Antibody variants against a deazaflavin-dependent nitroreductase family protein

The target is a deazaflavin-dependent nitroreductase family protein from the Terrabacteria group: MNPTDSPIDWVAKHIKEYIETDGRKGHRRWGVTTLLLITRGRRSGLPRRTALIYGTDGERLVVVGSNGGADAHPAWYLNLLAEPSAHVQVGAEQFAVTAVEAEGEERERLWEMMAGLWADYERYRTGTSRAIPVVVLERAGPSAG

The starting antibody Fv, numbered sequentially along each chain: VH: QVQLQESGPGLVKPSETLSLTCTVSGFSVTSYFLHWVRQAPGKGLEWLGVITSNGQIFYNTPFTSRLTISVDTSKNQFSLKLSSVTAADTAVYYCARSDSGALAHWGQGTLVTVSS VL: EIVLTQSPDFQSVTPKEKVTITCRASQSVGYGLHWYQQKPDQSPKLLIKHANLLHSGIPSRFSGSGSGTDFTLTINSLEAEDAATYYCQQARFFPRTFGQGTKLEIK

Structure prediction before any mutation:
Amino acid sequence: MNPTDSPIDWVAKHIKEYIETDGRKGHRRWGVTTLLLITRGRRSGLPRRTALIYGTDGERLVVVGSNGGADAHPAWYLNLLAEPSAHVQVGAEQFAVTAVEAEGEERERLWEMMAGLWADYERYRTGTSRAIPVVVLERAGPSAG
Amino acid sequence: QVQLQESGPGLVKPSETLSLTCTVSGFSVTSYFLHWVRQAPGKGLEWLGVITSNGQIFYNTPFTSRLTISVDTSKNQFSLKLSSVTAADTAVYYCARSDSGALAHWGQGTLVTVSS
Amino acid sequence: EIVLTQSPDFQSVTPKEKVTITCRASQSVGYGLHWYQQKPDQSPKLLIKHANLLHSGIPSRFSGSGSGTDFTLTINSLEAEDAATYYCQQARFFPRTFGQGTKLEIK
């Protein structure tokens, strides 16, 4: 599912511009940076694409499964639970990643970072009883050179 | 207990560099966004810039060419340098920590006067 | 740059009155709007975060409302100690910006 449940038109437009311009439009938008995430649909087995705000922690990418504050987890998070291998586009770069959910003190540190970049995350947290996941995306595999 | 304390010279000559340090305790400088804010006498609050917990730096537009924000993790401090100062830079300077975007913790502020 | 315009610039108020202060953003900031109180010769103090969430330790007579471009700070039953300057601040976009301030004085 799309991470926001928002009107498909504006999400689809954002993704289209991102792809067509190799991220020159969309990588930086709304005062933040965004990436495109491609996961394997847990039911269909088909690739699913969505757009997410991301932050960085060293070379790692950080995304938040807020689903716009809804009580249900976003589909992309559930897909990653079933298959943590995924692909991203970050600006003009495309590469494979492996997803790891942050826990404990690391989760809290990364939450603070993400909520500092996008304050609505804190509002979403207080508006739902589910624990909103913080997911780290690590570039997959060793450097090939 | 979260504390922030500004330190540095209270008087700076025109055209020189204003340099301030914020010493923090009760948290690590690498775990939160750390901001500089100033207030000219009798005026409102002016946001200067931030260093994020992942090391990104954002400056307010008028200061992009003159302002440097840096962190010293070994001393648990972060710093401000403002070059080529004029009388217009006379202000109380605050360091602050944000919690999820809201500036919840402030230093007590230090007055810096730019005068010959 | 997001411009925040507060209204009024100044208000003389009577204790126990209900007071409202508005903040209008030049474009939507969602719920990324915070309110601060500053008394003379003191550091600003966070009152309301994320448009409508009362910060820890702040009296319940303070409340916030709004989203997007239009926000309101309300003080129900003003007390003498509430004489201060109030600022809104947006935290959706970099650079962060403050409103010009609203000064409240007690009659």
């Amino acid at each position: 599912m799309n991470p926001t449940d928002s009107p498909i038109d504006w999400v689809a437009k954002h993704i289209k511009e991102y792809i067509e311009t190799d991220g020159r439009k969309g990588h930086r938008r709304w005062g933040v940076t965004t990436l495109l995430l491609i996961t394997r649909g847990r039911r269909s087995g088909l690739p699913r694409r969505t757009a997410l705000i991301y932050g960085t922690d060293g070379e790692r990418l950080v995304v938040v499964g807020s689903n716009g504050g809804a009580d249900a987890h976003p589909a992309w998070y559930l897909n990653l639970l079933a298959e943590p291998s995924a692909h991203v586009q970050v600006g003009a770069e495309q590469f494979a990643v492996t997803a790891v959910e942050a826990e404990g003190e690391e989760r809290e540190r990364l939450w603070e970072m993400m909520a500092g970049l996008w304050a609505d995350y804190e509002r979403y947290r207080t508006g739902t009883s589910r624990a909103i996941p913080v997911v780290v995306l690590e570039r997959a595999g060793p450097s090939a050179g | 207990q979260v504390q922030l304390q500004e330190s540095g010279p209270g008087l700076v000559k025109p055209s020189e560099t204003l340099s301030l340090t914020c010493t923090v305790s009760g948290f690590s400088v690498t775990s939160y966004f750390l901001h500089w804010v100033r207030q000219a006498p009798g005026k409102g609050l002016e946001w200067l810039g931030v260093i994020t917990s992942n090391g990104q730096i954002f400056y307010n537009t008028p200061f992009t060419s003159r302002l440097t924000i840096s962190v010293d993790t070994s001393k648990n401090q972060f710093s401000l340098k403002l070059s080529s100062v004029t009388a217009a830079d006379t202000a109380v300077y605050y360091c602050a920590r944000s919690d999820s975007g809201a500036l919840a913790h402030w230093g007590q502020g230090t007055l810096v006067t730019v005068s010959s | 740059e997001i411009v925040l315009t507060q209204s009024p610039d100044f208000q003389s108020v009577t204790p126990k009155e209900k007071v409202t202060i508005t903040c209008r953003a030049s474009q939507s900031v969602g719920y990324g709007l915070h309110w601060y109180q500053q008394k003379p010769d003191q550091s600003p103090k966070l009152l309301i975060k994320h448009a409508n969430l009362l910060h820890s330790g702040i009296p319940s007579r303070f409340s916030g409302s709004g989203s997007g471009t239009d926000f309101t700070l309300t003080i129900n039953s003003l007390e003498a100690e509430d004489a201060a300057t109030y600022y809104c601040q947006q935290a959706r976009f970099f650079p962060r910006t403050f409103g010009q301030g609203t000064k409240l004085e007690i009659k």

All structures and outcomes here are computed predictions, and none has been checked by experiment.

1. The starting antibody is the first template, and the first mutation is VL R92G. This CDR-L3 arginine lies against target Trp118 and forms a salt bridge with target Asp120. The mutation is predicted to weaken binding sharply. No reliable pose emerges, so the new contacts are unknown, but losing both the charge and the long side chain probably matters.

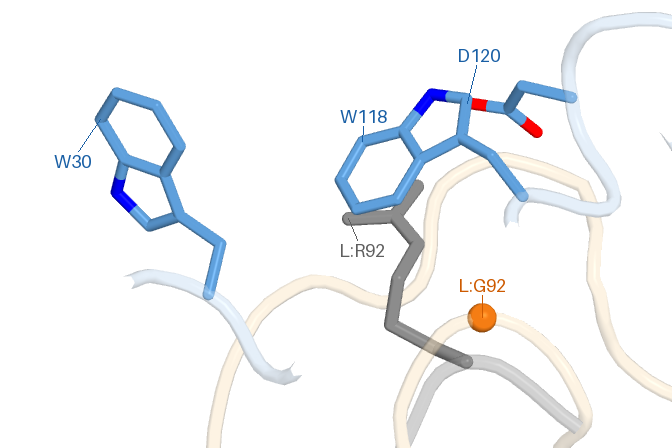
VL R92G, with the old side chain in gray, the new one in orange, and target Trp30, Trp118 and Asp120 in blue. In every panel, a dashed line is a polar contact in that particular model; only those that persist from model to model count as bonds in the text.

2. VH N54T changes a CDR-H2 asparagine that hydrogen-bonds to the backbone and side chain of target Thr56 and touches target Met113. Predicted binding weakens. Threonine keeps the backbone bond and the packing, and also reaches target Asp57, but it loses the bond to the Thr56 side chain, which may explain the drop.

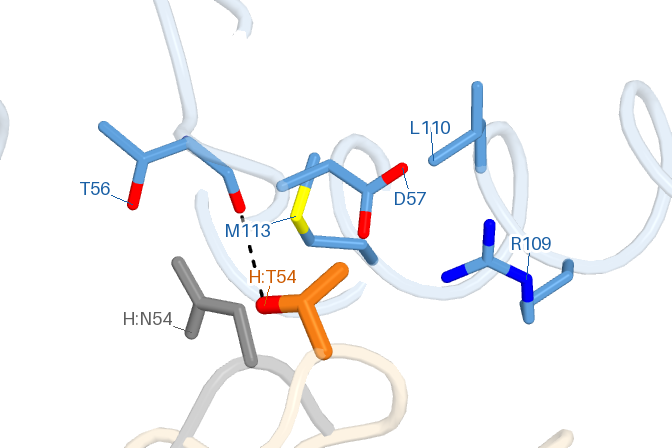
VH N54T with target Thr56, Asp57, Arg109, Leu110 and Met113.

3. VH Y32F removes the hydroxyl from a CDR-H1 tyrosine resting on target Glu112. This design is predicted to bind far more weakly. The complex cannot be modelled with confidence. The hydroxyl may suit the acidic surface, though the tyrosine's contacts do not explain so large a loss.

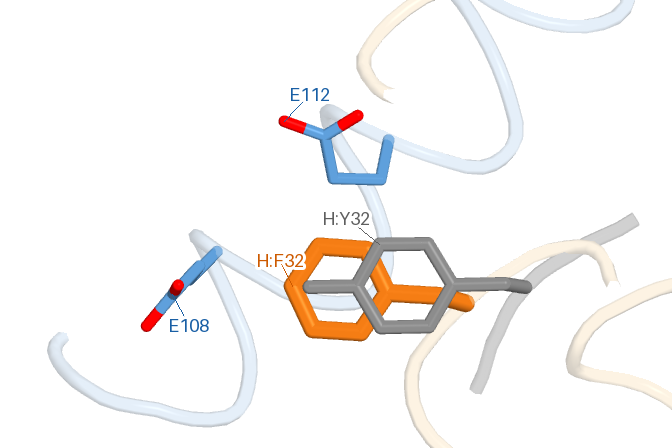
VH Y32F beside target Glu108 and Glu112.

4. In CDR-H3, VH S100A replaces a serine that hydrogen-bonds to target Glu112 and Glu122 and touches target Ala115. The mutation is predicted to strengthen binding, and this design becomes the template. Alanine gives up the side-chain hydrogen bonds but keeps a backbone bond to Glu112 and contact with Glu122. Perhaps the serine's bonds do not repay the cost of stripping water from its hydroxyl.

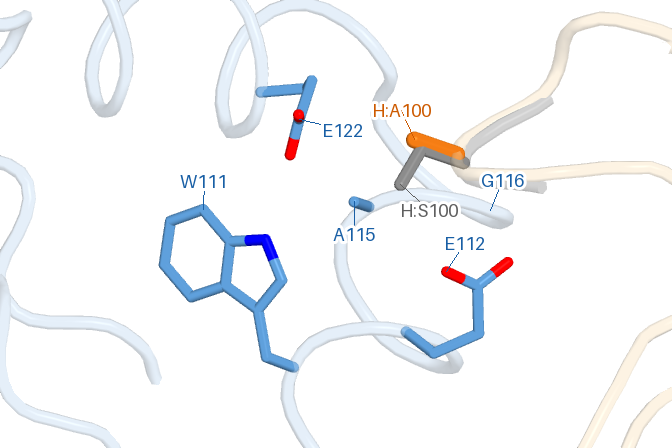
VH S100A among target Trp111, Glu112, Ala115, Gly116 and Glu122.

5. VH Q56G removes a CDR-H2 side chain that only grazes target Thr56. Modelled binding becomes much weaker, and the glutamine stays. The antibody has no dependable placement in this design. So light a contact cannot account for that, although glycine might make the loop too flexible.

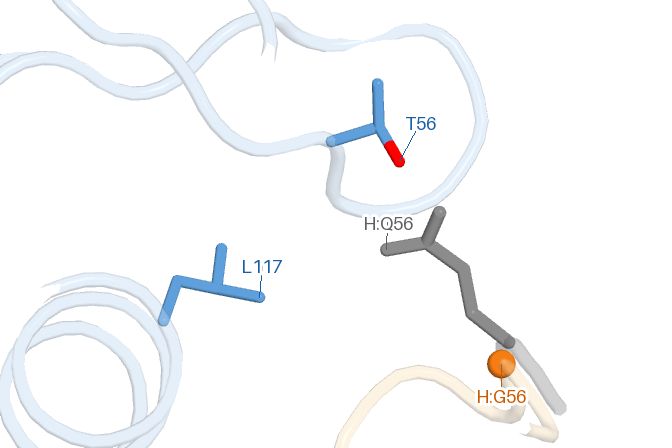
VH Q56G near target Thr56 and Leu117.

6. VL N52D puts a negative charge on a CDR-L2 residue that hydrogen-bonds to target Arg123. Predicted binding is about the same, so the template keeps asparagine. Aspartate forms a salt bridge with Arg123, apparently trading one polar interaction for another of similar worth.

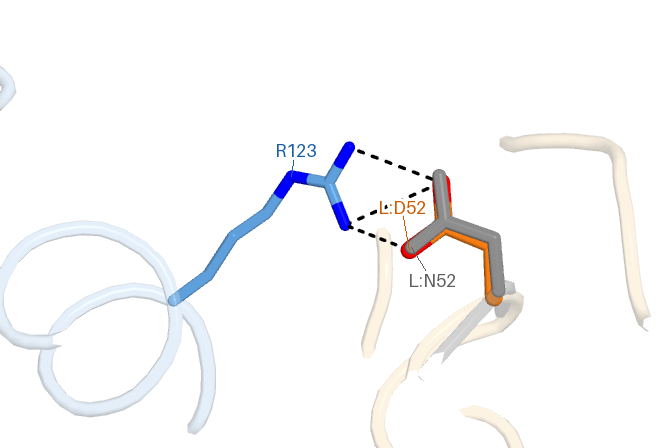
VL N52D and target Arg123.

7. VL Y31F takes the hydroxyl off a CDR-L1 tyrosine that lies against target Arg123. The mutation makes no appreciable difference to predicted binding and is set aside. Phenylalanine holds the same contact, which suggests the hydroxyl adds little.

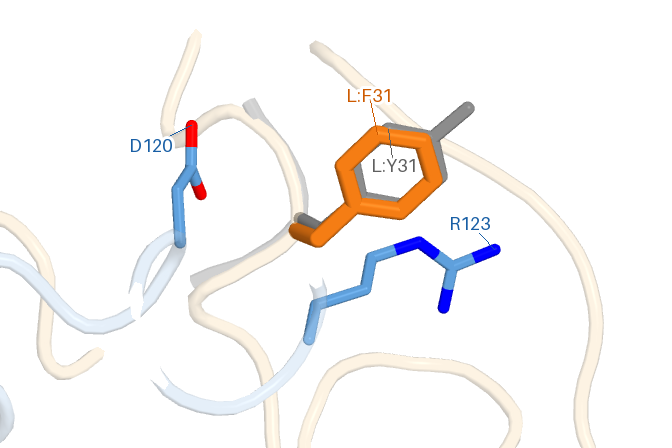
VL Y31F with target Asp120 and Arg123.

8. VH N54S returns to the asparagine that bonds to target Thr56 and touches target Met113. Serine is predicted to weaken binding, so the template is unchanged. The shorter side chain makes no hydrogen bond to Thr56 and merely brushes the nearby surface. Together with the threonine design, this suggests the site favors the reach and bonding pattern of asparagine's amide.

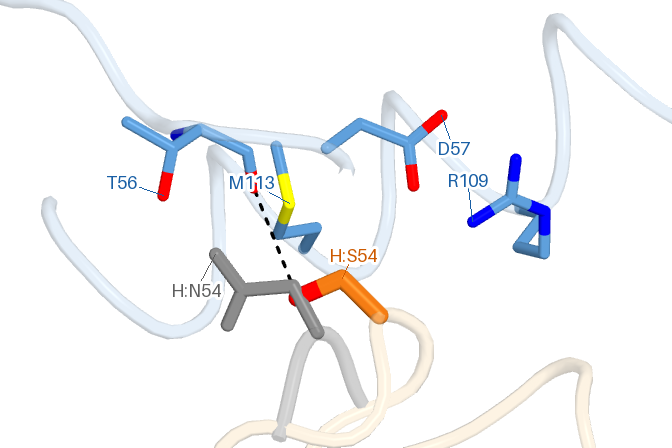
VH N54S with target Thr56, Asp57, Arg109 and Met113.

9. VL H50A trims a CDR-L2 histidine that contacts target Ala119 and Glu122 and has a backbone hydrogen bond to target Arg123. Predicted binding holds steady, and the mutation is not kept. Alanine touches Arg123, while VL Lys49 gains a salt bridge with Glu122, VL Leu53 meets the same glutamate, and VL Tyr31 meets target Asp120. These neighbors may compensate for the missing ring.

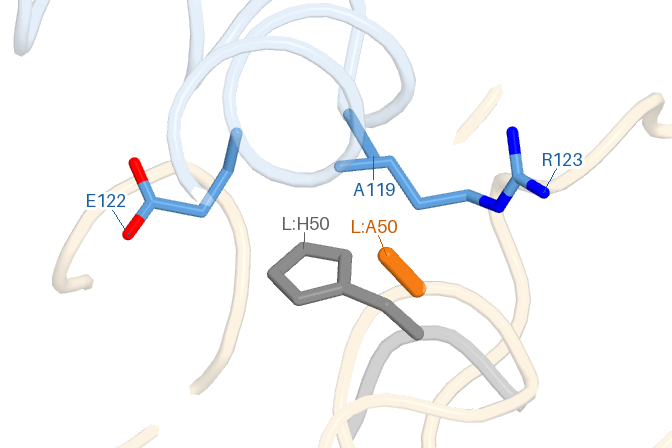
VL H50A beside target Ala119, Glu122 and Arg123.

10. VL H50Y puts a larger ring in place of that histidine, next to target Ala119, Glu122 and Arg123. Weaker binding is predicted, and histidine stays. Tyrosine still touches Ala119 and Glu122 but loses the backbone bond to Arg123. Alanine loses that bond too, so the difference may be that tyrosine's bulk prevents the compensating contacts.

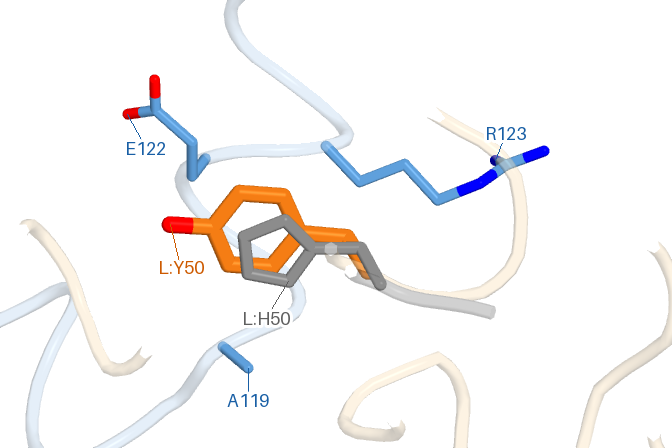
VL H50Y beside target Ala119, Glu122 and Arg123.

11. VL G30S adds a side chain to a CDR-L1 glycine that has no consistent contact with the target. The mutation is predicted to strengthen binding and joins VH S100A in the template. Serine hydrogen-bonds to target Asp120, which seems to outweigh a lost contact between VL His50 and target Ala119.

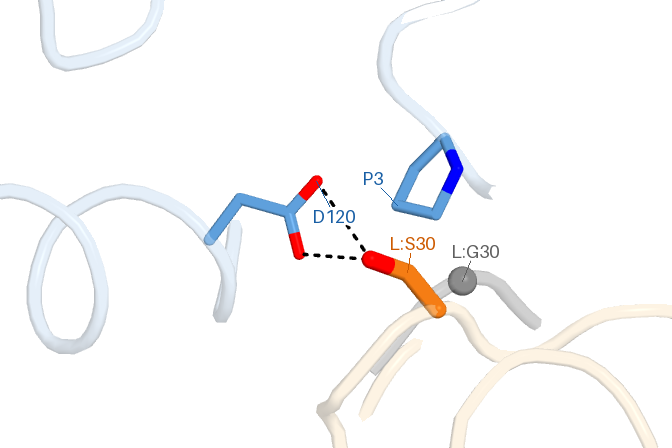
VL G30S with target Pro3 and Asp120.

12. VL F94N swaps a CDR-L3 phenylalanine, in faint contact with target Gly116 and Leu117, for a smaller polar residue. Predicted binding weakens greatly, and the design is dropped. Asparagine finds no lasting contact, and VL Arg96 loses its hydrogen bond to the Gly116 backbone, although VL His50 regains target Ala119. The ring may serve to brace the loop and position Arg96.

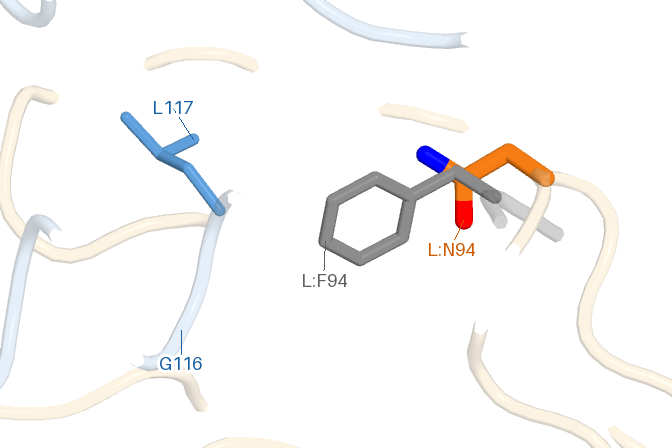
VL F94N near target Gly116 and Leu117.

13. Next door, VL F93D replaces a phenylalanine that leans on target Trp30. Binding is predicted to be essentially unchanged, and the template keeps phenylalanine. Aspartate hardly reaches Trp30, so this aromatic contact appears dispensable.

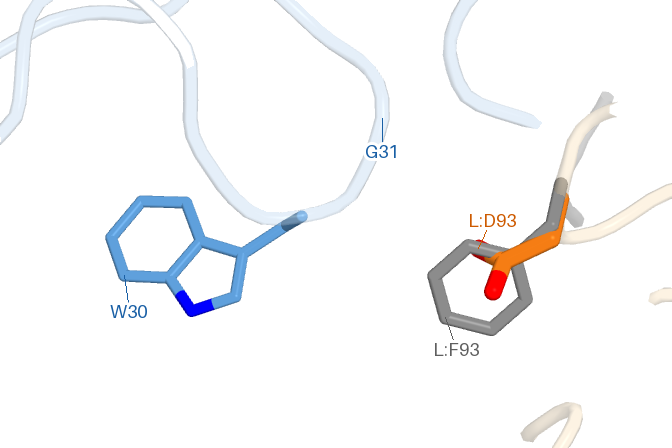
VL F93D with target Trp30 and Gly31.

14. VH G101S alters a CDR-H3 glycine that skims target Ala115 and Gly116. Predicted binding strengthens, and the mutation enters the template. Serine lightly touches the same residues and also target Ala119. Such faint contacts do not explain the gain, but serine may steady the loop or fill a small gap.

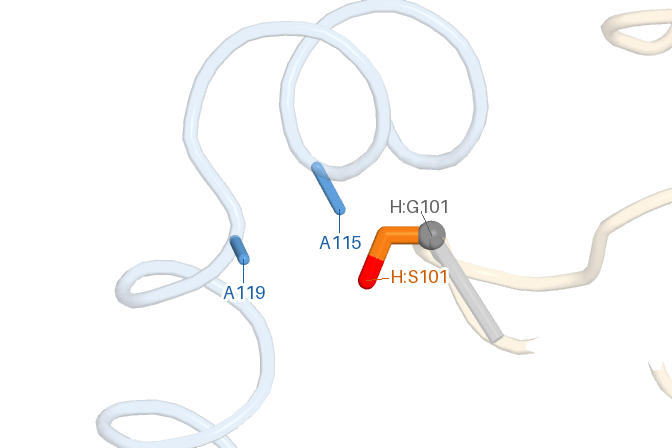
VH G101S beside target Ala115 and Ala119.

15. VL Y31S removes the CDR-L1 ring that rests on target Arg123. Predicted binding stays level, so the template stands. Serine leaves Arg123 and hydrogen-bonds to target Asp120, plausibly an even exchange.

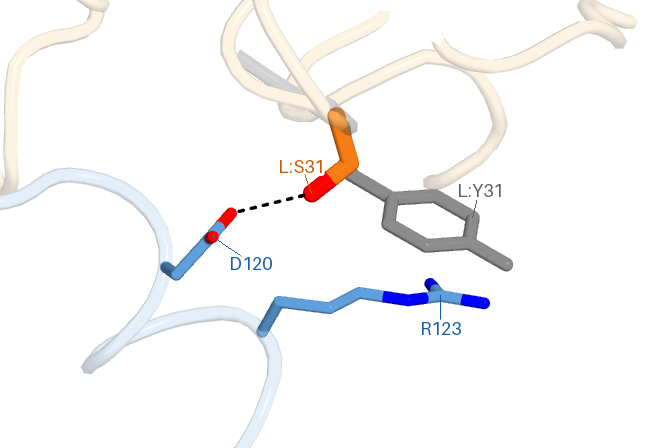
VL Y31S with target Asp120 and Arg123.

The best design of the series carries VH S100A, VH G101S and VL G30S, and is predicted to bind far more strongly than the start: VH: QVQLQESGPGLVKPSETLSLTCTVSGFSVTSYFLHWVRQAPGKGLEWLGVITSNGQIFYNTPFTSRLTISVDTSKNQFSLKLSSVTAADTAVYYCARSDASALAHWGQGTLVTVSS VL: EIVLTQSPDFQSVTPKEKVTITCRASQSVSYGLHWYQQKPDQSPKLLIKHANLLHSGIPSRFSGSGSGTDFTLTINSLEAEDAATYYCQQARFFPRTFGQGTKLEIK

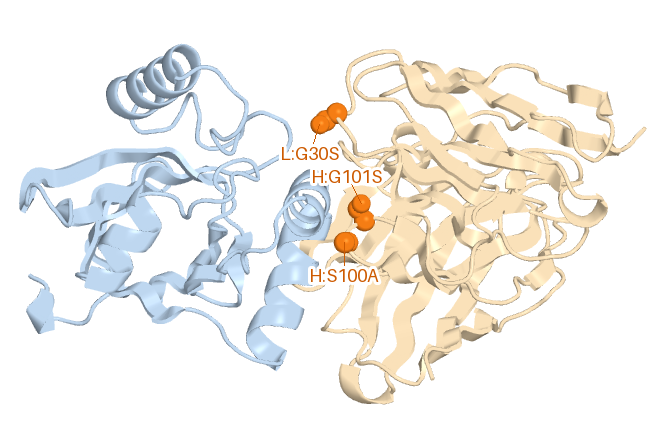
The final complex, with the target in pale blue, the antibody in pale orange and the side chains that differ from the start as orange spheres.

The predictions favor a binder that covers the target's largely helical stretch from Glu112 to Thr126. VH Tyr32 sits on target Glu112, and VH Phe33 covers target Met113, Gly116 and Leu117, though no design tests that phenylalanine. Beside this stretch, the amide of VH Asn54 bonds to target Thr56. Small side chains are preferred in CDR-H3, with alanine at VH 100 and serine at VH 101.

On the light chain, the predictions favor serine at VL 30 to bond with target Asp120, and phenylalanine at VL 94, probably to support VL Arg96 against the target backbone. They also favor arginine at VL 92. In the final model it lies on target Trp118 and bonds to the backbone of target Trp30, without its initial salt bridge. VL 31, 52 and 93 tolerate the substitutions tried, and VL 50 accepts histidine or alanine.

The changes to avoid are glycine at VL 92 or VH 56, phenylalanine at VH 32 and asparagine at VL 94, all with large predicted costs. Threonine or serine at VH 54 and tyrosine at VL 50 are also disfavored. Light contact does not make a residue safe to replace: VH Gln56 and VL Phe94 scarcely meet the target, yet the mutation tried at each sharply weakens predicted binding.